The target is a GNAT family acetyltransferase from Ligilactobacillus saerimneri, or possibly one domain of it: MEMVVNPKLNRSELITFFDSAGWDKENIENLRKGLKKSHVIAAFEEGKLVGLVRAISDYATTAYIQDLLVLPEYEDSQLGADLIRHSVRYFDSLNHIAVLSARADDKTDRFFRYLGFDKEQDIGYGAYVLR

The binder is a nanobody, numbered sequentially along its chain rather than by an antibody scheme, and it starts as: QVQLVESGGGLVQAGGSLRLSCAASGFTFSTGAMGWYRQAPGKEREFVAAIELSSGIKYYADSVKGRFTISRDNAKNTVYLQMNSLKPEDTAVYYCAVDKSGVLDNEEAVDYWGQGTQVTVSS

Every structure and every effect on binding described here is computed, and none is measured.

The site joins the target's N-terminal strand and following loop, E2 to K8, with nearby strand residues such as H39 and a helix carrying H86, R89 and Y90. The binder's K58 and Y60 pair with the backbone of the target's M3 and V5, much as neighboring strands do in a sheet. Framework residues F47, D62 and K65 lie along the same N-terminal stretch. The binder's E52 and Y59 in CDR2, and V103, D105 and N106 in CDR3, meet the helix. Each variant is compared with the parent sequence, the best design up to that point.

What does D105F do in CDR3? The modelled interface deteriorates sharply. The aspartate packs against the target's V5 and Y90 and hydrogen bonds to H39. Phenylalanine keeps that packing and adds the target's I41, but it has no polar group to offer the histidine. The hydrogen bond appears to be worth more than the added hydrophobic contact.

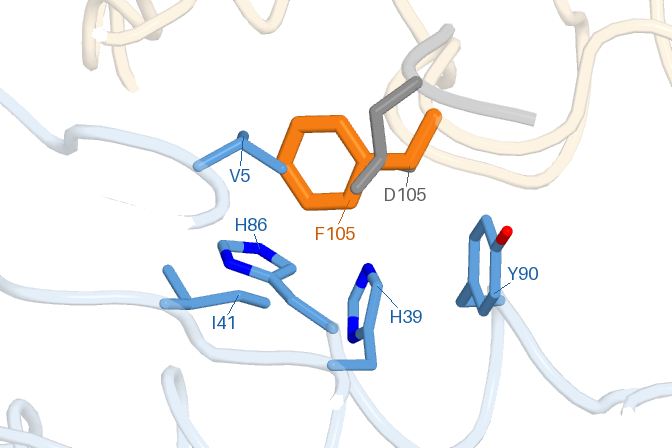
D105F beside the target's V5, H39, I41, H86 and Y90, with the old side chain gray, the new one orange and the target's residues blue. The close-ups each come from a single predicted structure, whose polar contacts are dashed; the discussion ignores those that don't recur across predictions.

How does K58Q fare in CDR2? It brings a large deterioration in the modelled interface. The lysine hydrogen bonds to the target's M3 through its backbone, whereas the glutamine variant cannot be placed on the target with confidence. Glutamine has the same backbone atoms, so the contacts do not explain the result.

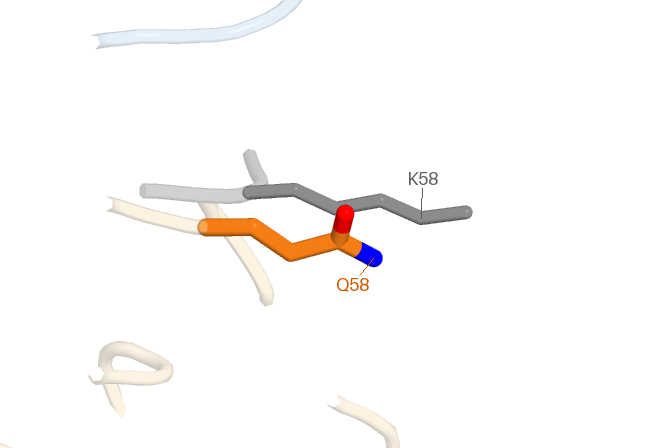
K58Q, with no target residue close enough to be drawn.

What happens with N106Y in CDR3? The modelled interface deteriorates badly. The asparagine rests against the target's Y90 and hydrogen bonds to its backbone. With tyrosine, the binder's position is too uncertain to read new contacts. A long aromatic side chain probably cannot reproduce the close approach of a small amide.

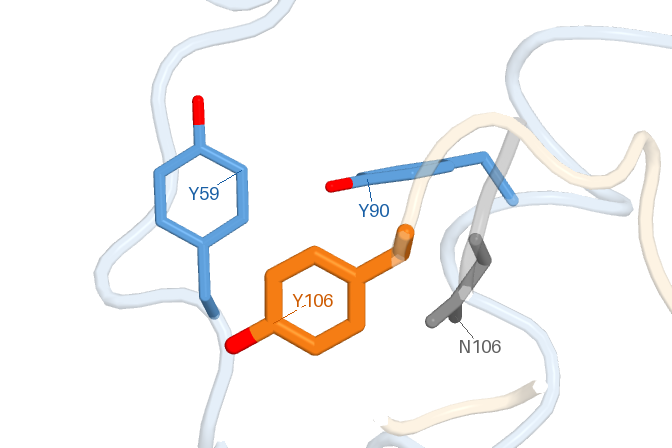
N106Y with the target's Y59 and Y90.

And N106D, at the same position? Here too the modelled interface deteriorates greatly, and no reliable binding arrangement emerges. Aspartate is nearly the shape of asparagine, but it is charged and cannot donate a hydrogen bond. Taken together, the two swaps suggest that the backbone of the target's Y90 favors a compact, neutral donor.

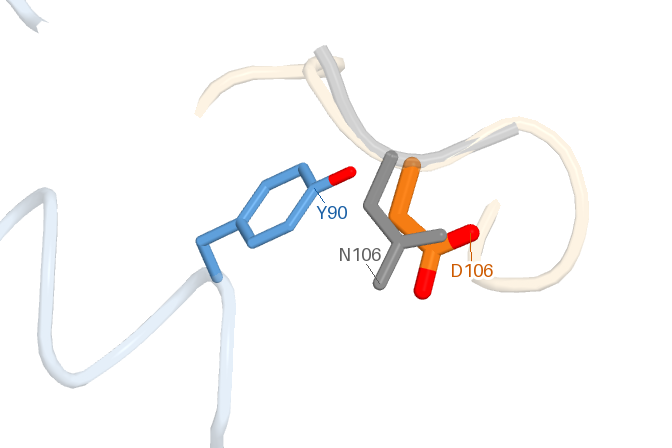
N106D, laid onto the parent's pose, with the target's Y90.

What comes of E52W in CDR2? The deterioration of the modelled interface is severe. The glutamate forms a salt bridge with the target's R89 and a hydrogen bond with H86, while the tryptophan variant has no dependable placement. Removing the arginine's charged partner and inserting a bulky ring could each contribute, and this swap cannot separate them.

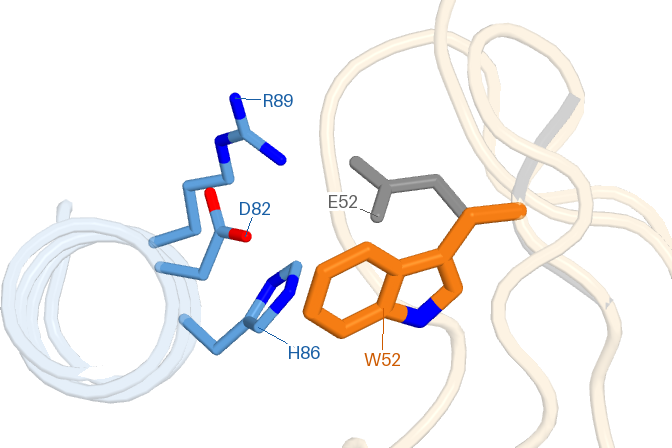
E52W, laid onto the parent's pose, with the target's D82, H86 and R89.

What does D105E change? The modelled interface improves. Glutamate keeps the aspartate's packing on the target's V5 and Y90 and its hydrogen bond to H39, and it also packs against and hydrogen bonds to H86. Elsewhere, the binder's I57 gains contact with the target's D82, and V103 with R89 and Y90. The extra methylene seems to let one carboxylate reach both histidines, linking strand and helix. This variant becomes the parent sequence.

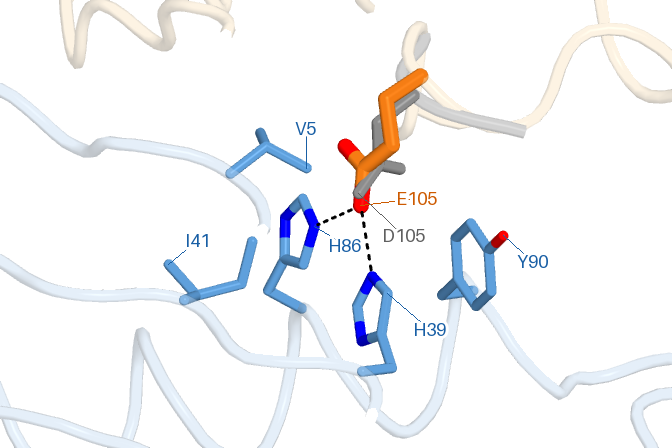
D105E with the target's V5, H39, I41, H86 and Y90.

How does the CDR3 loop take G102P? The modelled interface deteriorates steeply. The glycine only grazes the target's R89, yet with proline the complex cannot be predicted confidently. Glycine allows backbone angles that proline's ring forbids, so the swap may distort the loop that presents V103, E105 and N106.

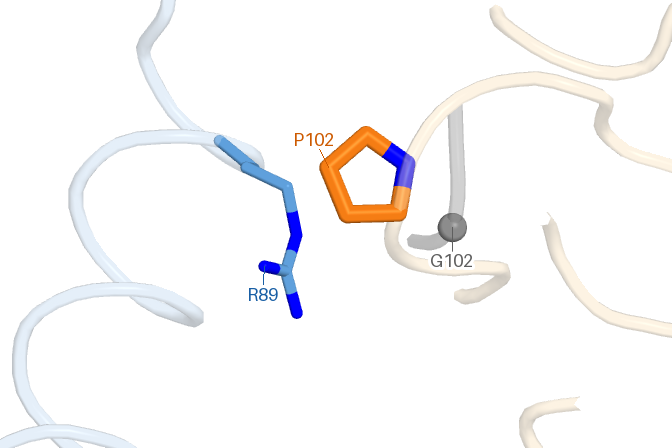
G102P, laid onto the parent's pose, with the target's R89.

What follows from Y59S in CDR2? A major deterioration of the modelled interface follows. The tyrosine packs on the target's M3 and H86 and hydrogen bonds to H86, while the serine variant settles into no trustworthy arrangement. Serine retains a hydroxyl, but it presumably lacks both the reach and the broad ring needed to span strand and helix.

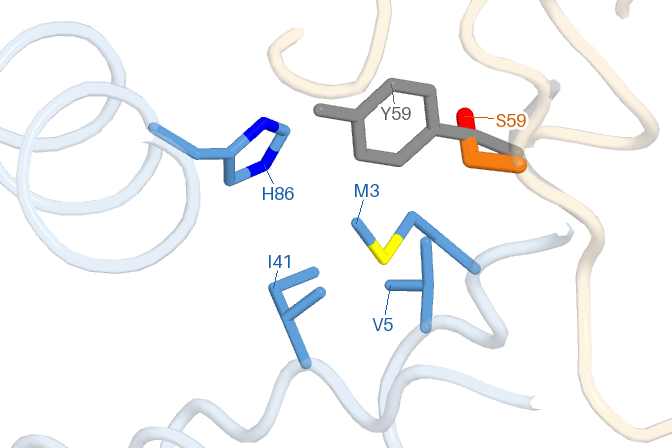
Y59S, laid onto the parent's pose, with the target's M3, V5, I41 and H86.

What about E107P, further along CDR3? The modelled interface stays about the same. Neither glutamate nor proline makes a lasting contact with the target, although the neighboring N106 loses its packing on the target's Y90. This position seems to tolerate a rigid residue, but with nothing gained, the parent sequence keeps E107.

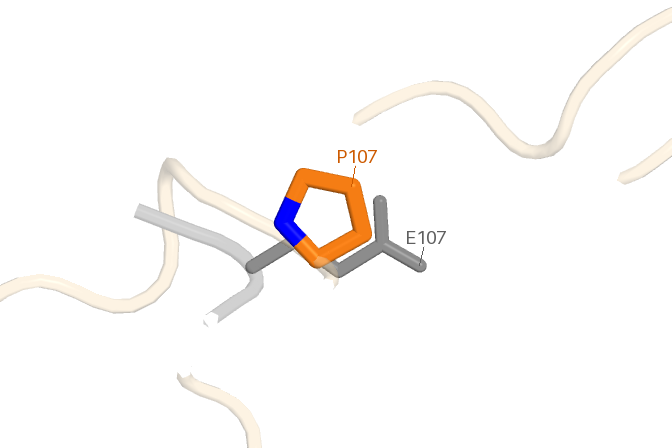
E107P, with no target residue close enough to be drawn.

Where does E105Y lead? The modelled interface deteriorates markedly. Tyrosine packs on the target's V5, H39, I41 and Y90 and hydrogen bonds to the backbone of H86, but the glutamate's hydrogen bond to H39 is gone. The binder's I57 also loses the target's D82, and V103 loses Y90. Both aromatic residues tried here give up the bond to H39 and both acids keep it, which suggests that this polar pairing matters more than bulk.

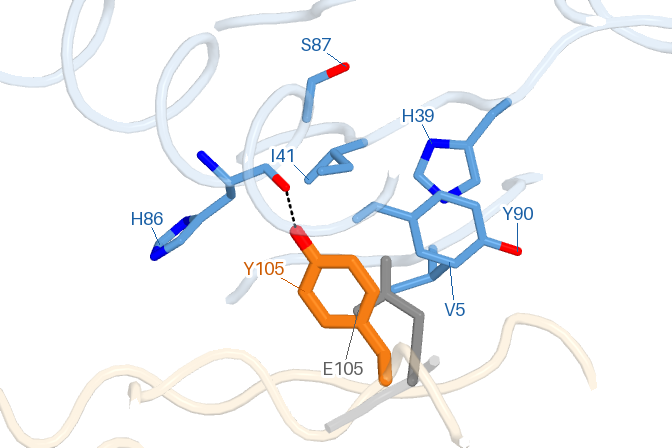
E105Y with the target's V5, H39, I41, H86, S87 and Y90.

What is the effect of S101N in CDR3? The modelled interface deteriorates. Serine and asparagine alike only brush the target's R89, and the one change elsewhere is that the binder's E105 gains packing on the target's H39. These contacts do not account for the decline.

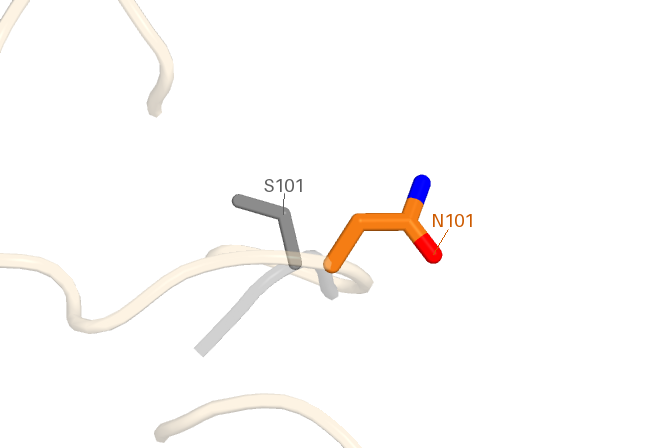
S101N, with no target residue close enough to be drawn.

How does V103I compare with its parent? Its modelled interface deteriorates. The valine packs on the target's R89 and Y90, whereas isoleucine packs on H86 instead. The binder's E105 gains packing on H39, but I57 loses the target's D82. One extra carbon may be enough to shift how the loop sits on the helix.

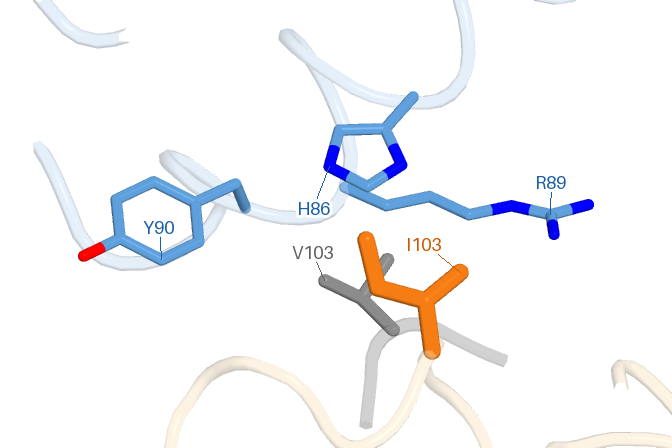
V103I with the target's H86, R89 and Y90.

What does S101A do? The modelled interface deteriorates drastically. The serine makes only marginal contact with the target's R89, yet the alanine variant has no convincing placement. Since both a larger amide and a plain methyl do worse, serine's small hydroxyl may help shape CDR3, though the target contacts cannot establish that.

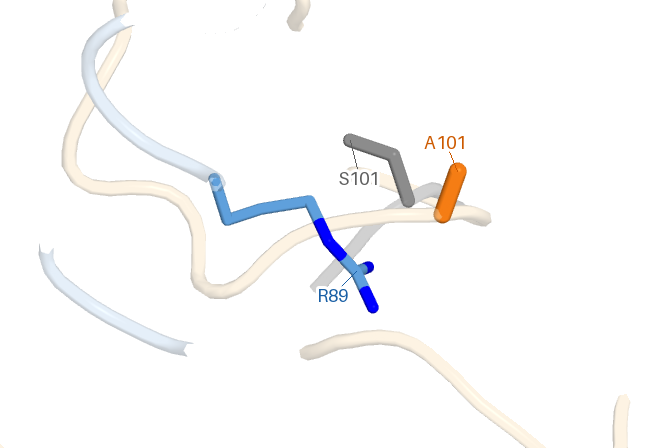
S101A, laid onto the parent's pose, with the target's R89.

What happens with I57F in CDR2? The result is a deterioration of the modelled interface. Phenylalanine touches the same target residues as isoleucine, M3 and D82, and the binder's Y59 gains packing on the target's I41. No lost contact explains the outcome, although a flat ring may fit here less comfortably than a branched aliphatic chain.

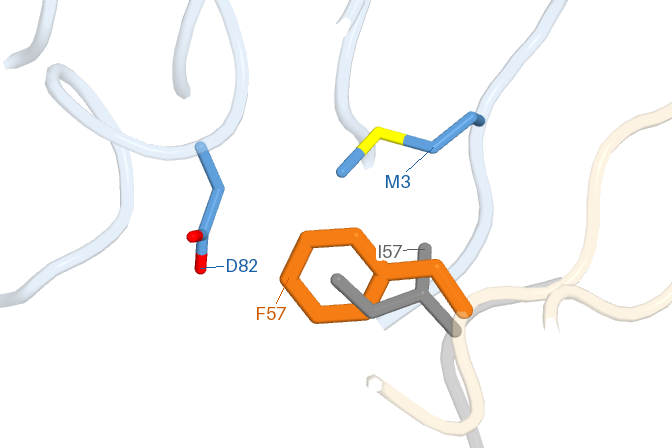
I57F with the target's M3 and D82.

How does D99S, near the start of CDR3, turn out? The modelled interface improves. Neither aspartate nor serine holds a steady contact with the target, but the binder's Y59 now packs on the target's V5 and I41. The effect is probably indirect: removing a charge at the base of the loop may let the binder settle closer to the strands. The swap is kept in the parent sequence.

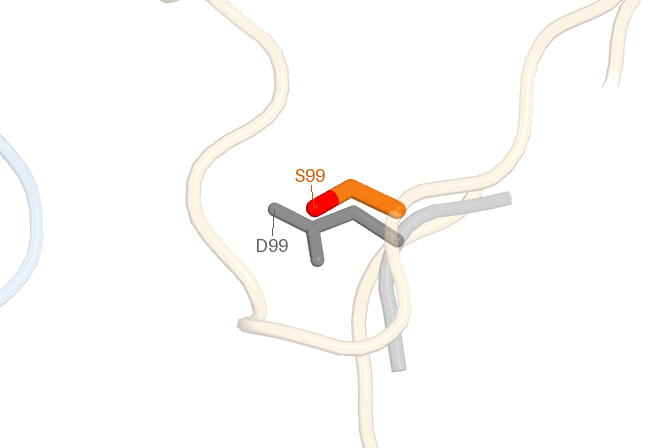
D99S, with no target residue close enough to be drawn.

The best design overall is D99S/D105E, whose modelled interface improves on the starting one and is predicted with confidence: QVQLVESGGGLVQAGGSLRLSCAASGFTFSTGAMGWYRQAPGKEREFVAAIELSSGIKYYADSVKGRFTISRDNAKNTVYLQMNSLKPEDTAVYYCAVSKSGVLENEEAVDYWGQGTQVTVSS

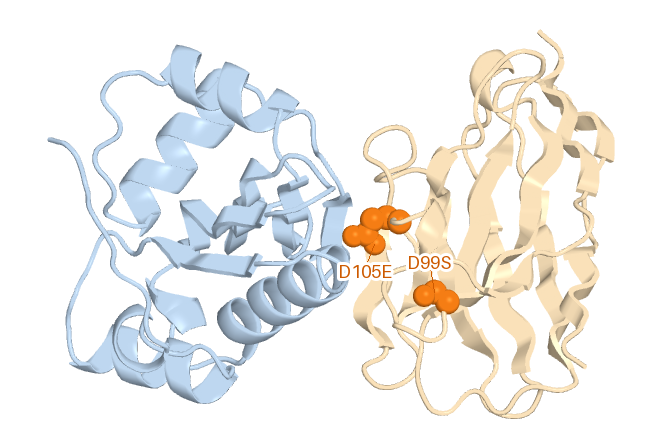
The whole final complex, with the target pale blue, the binder pale orange and the side chains that differ from the start shown as orange spheres.

What, then, does this target want from a binder? The predictions favor backbone pairing with its N-terminal strand through the binder's K58 and Y60, with F47, D62 and K65 packed alongside. They favor tyrosine at 59, spanning the target's M3, V5, I41 and H86, and glutamate at 105, long enough to hydrogen bond to both H39 and H86. Along the helix, they favor an acid at 52 opposite R89, a compact valine at 103, a small neutral amide at 106 against Y90, and isoleucine at 57 between M3 and D82.

Residues with little or no side-chain contact matter as well, and the predictions favor keeping K58, S101 and G102 and placing serine at 99. They count against aromatic swaps at 52, 57, 105 and 106, an acid at 106, proline at 102 and shrinking Y59 to serine. Across these variants, well-placed polar groups and closely fitting side chains serve the modelled interface better than added bulk.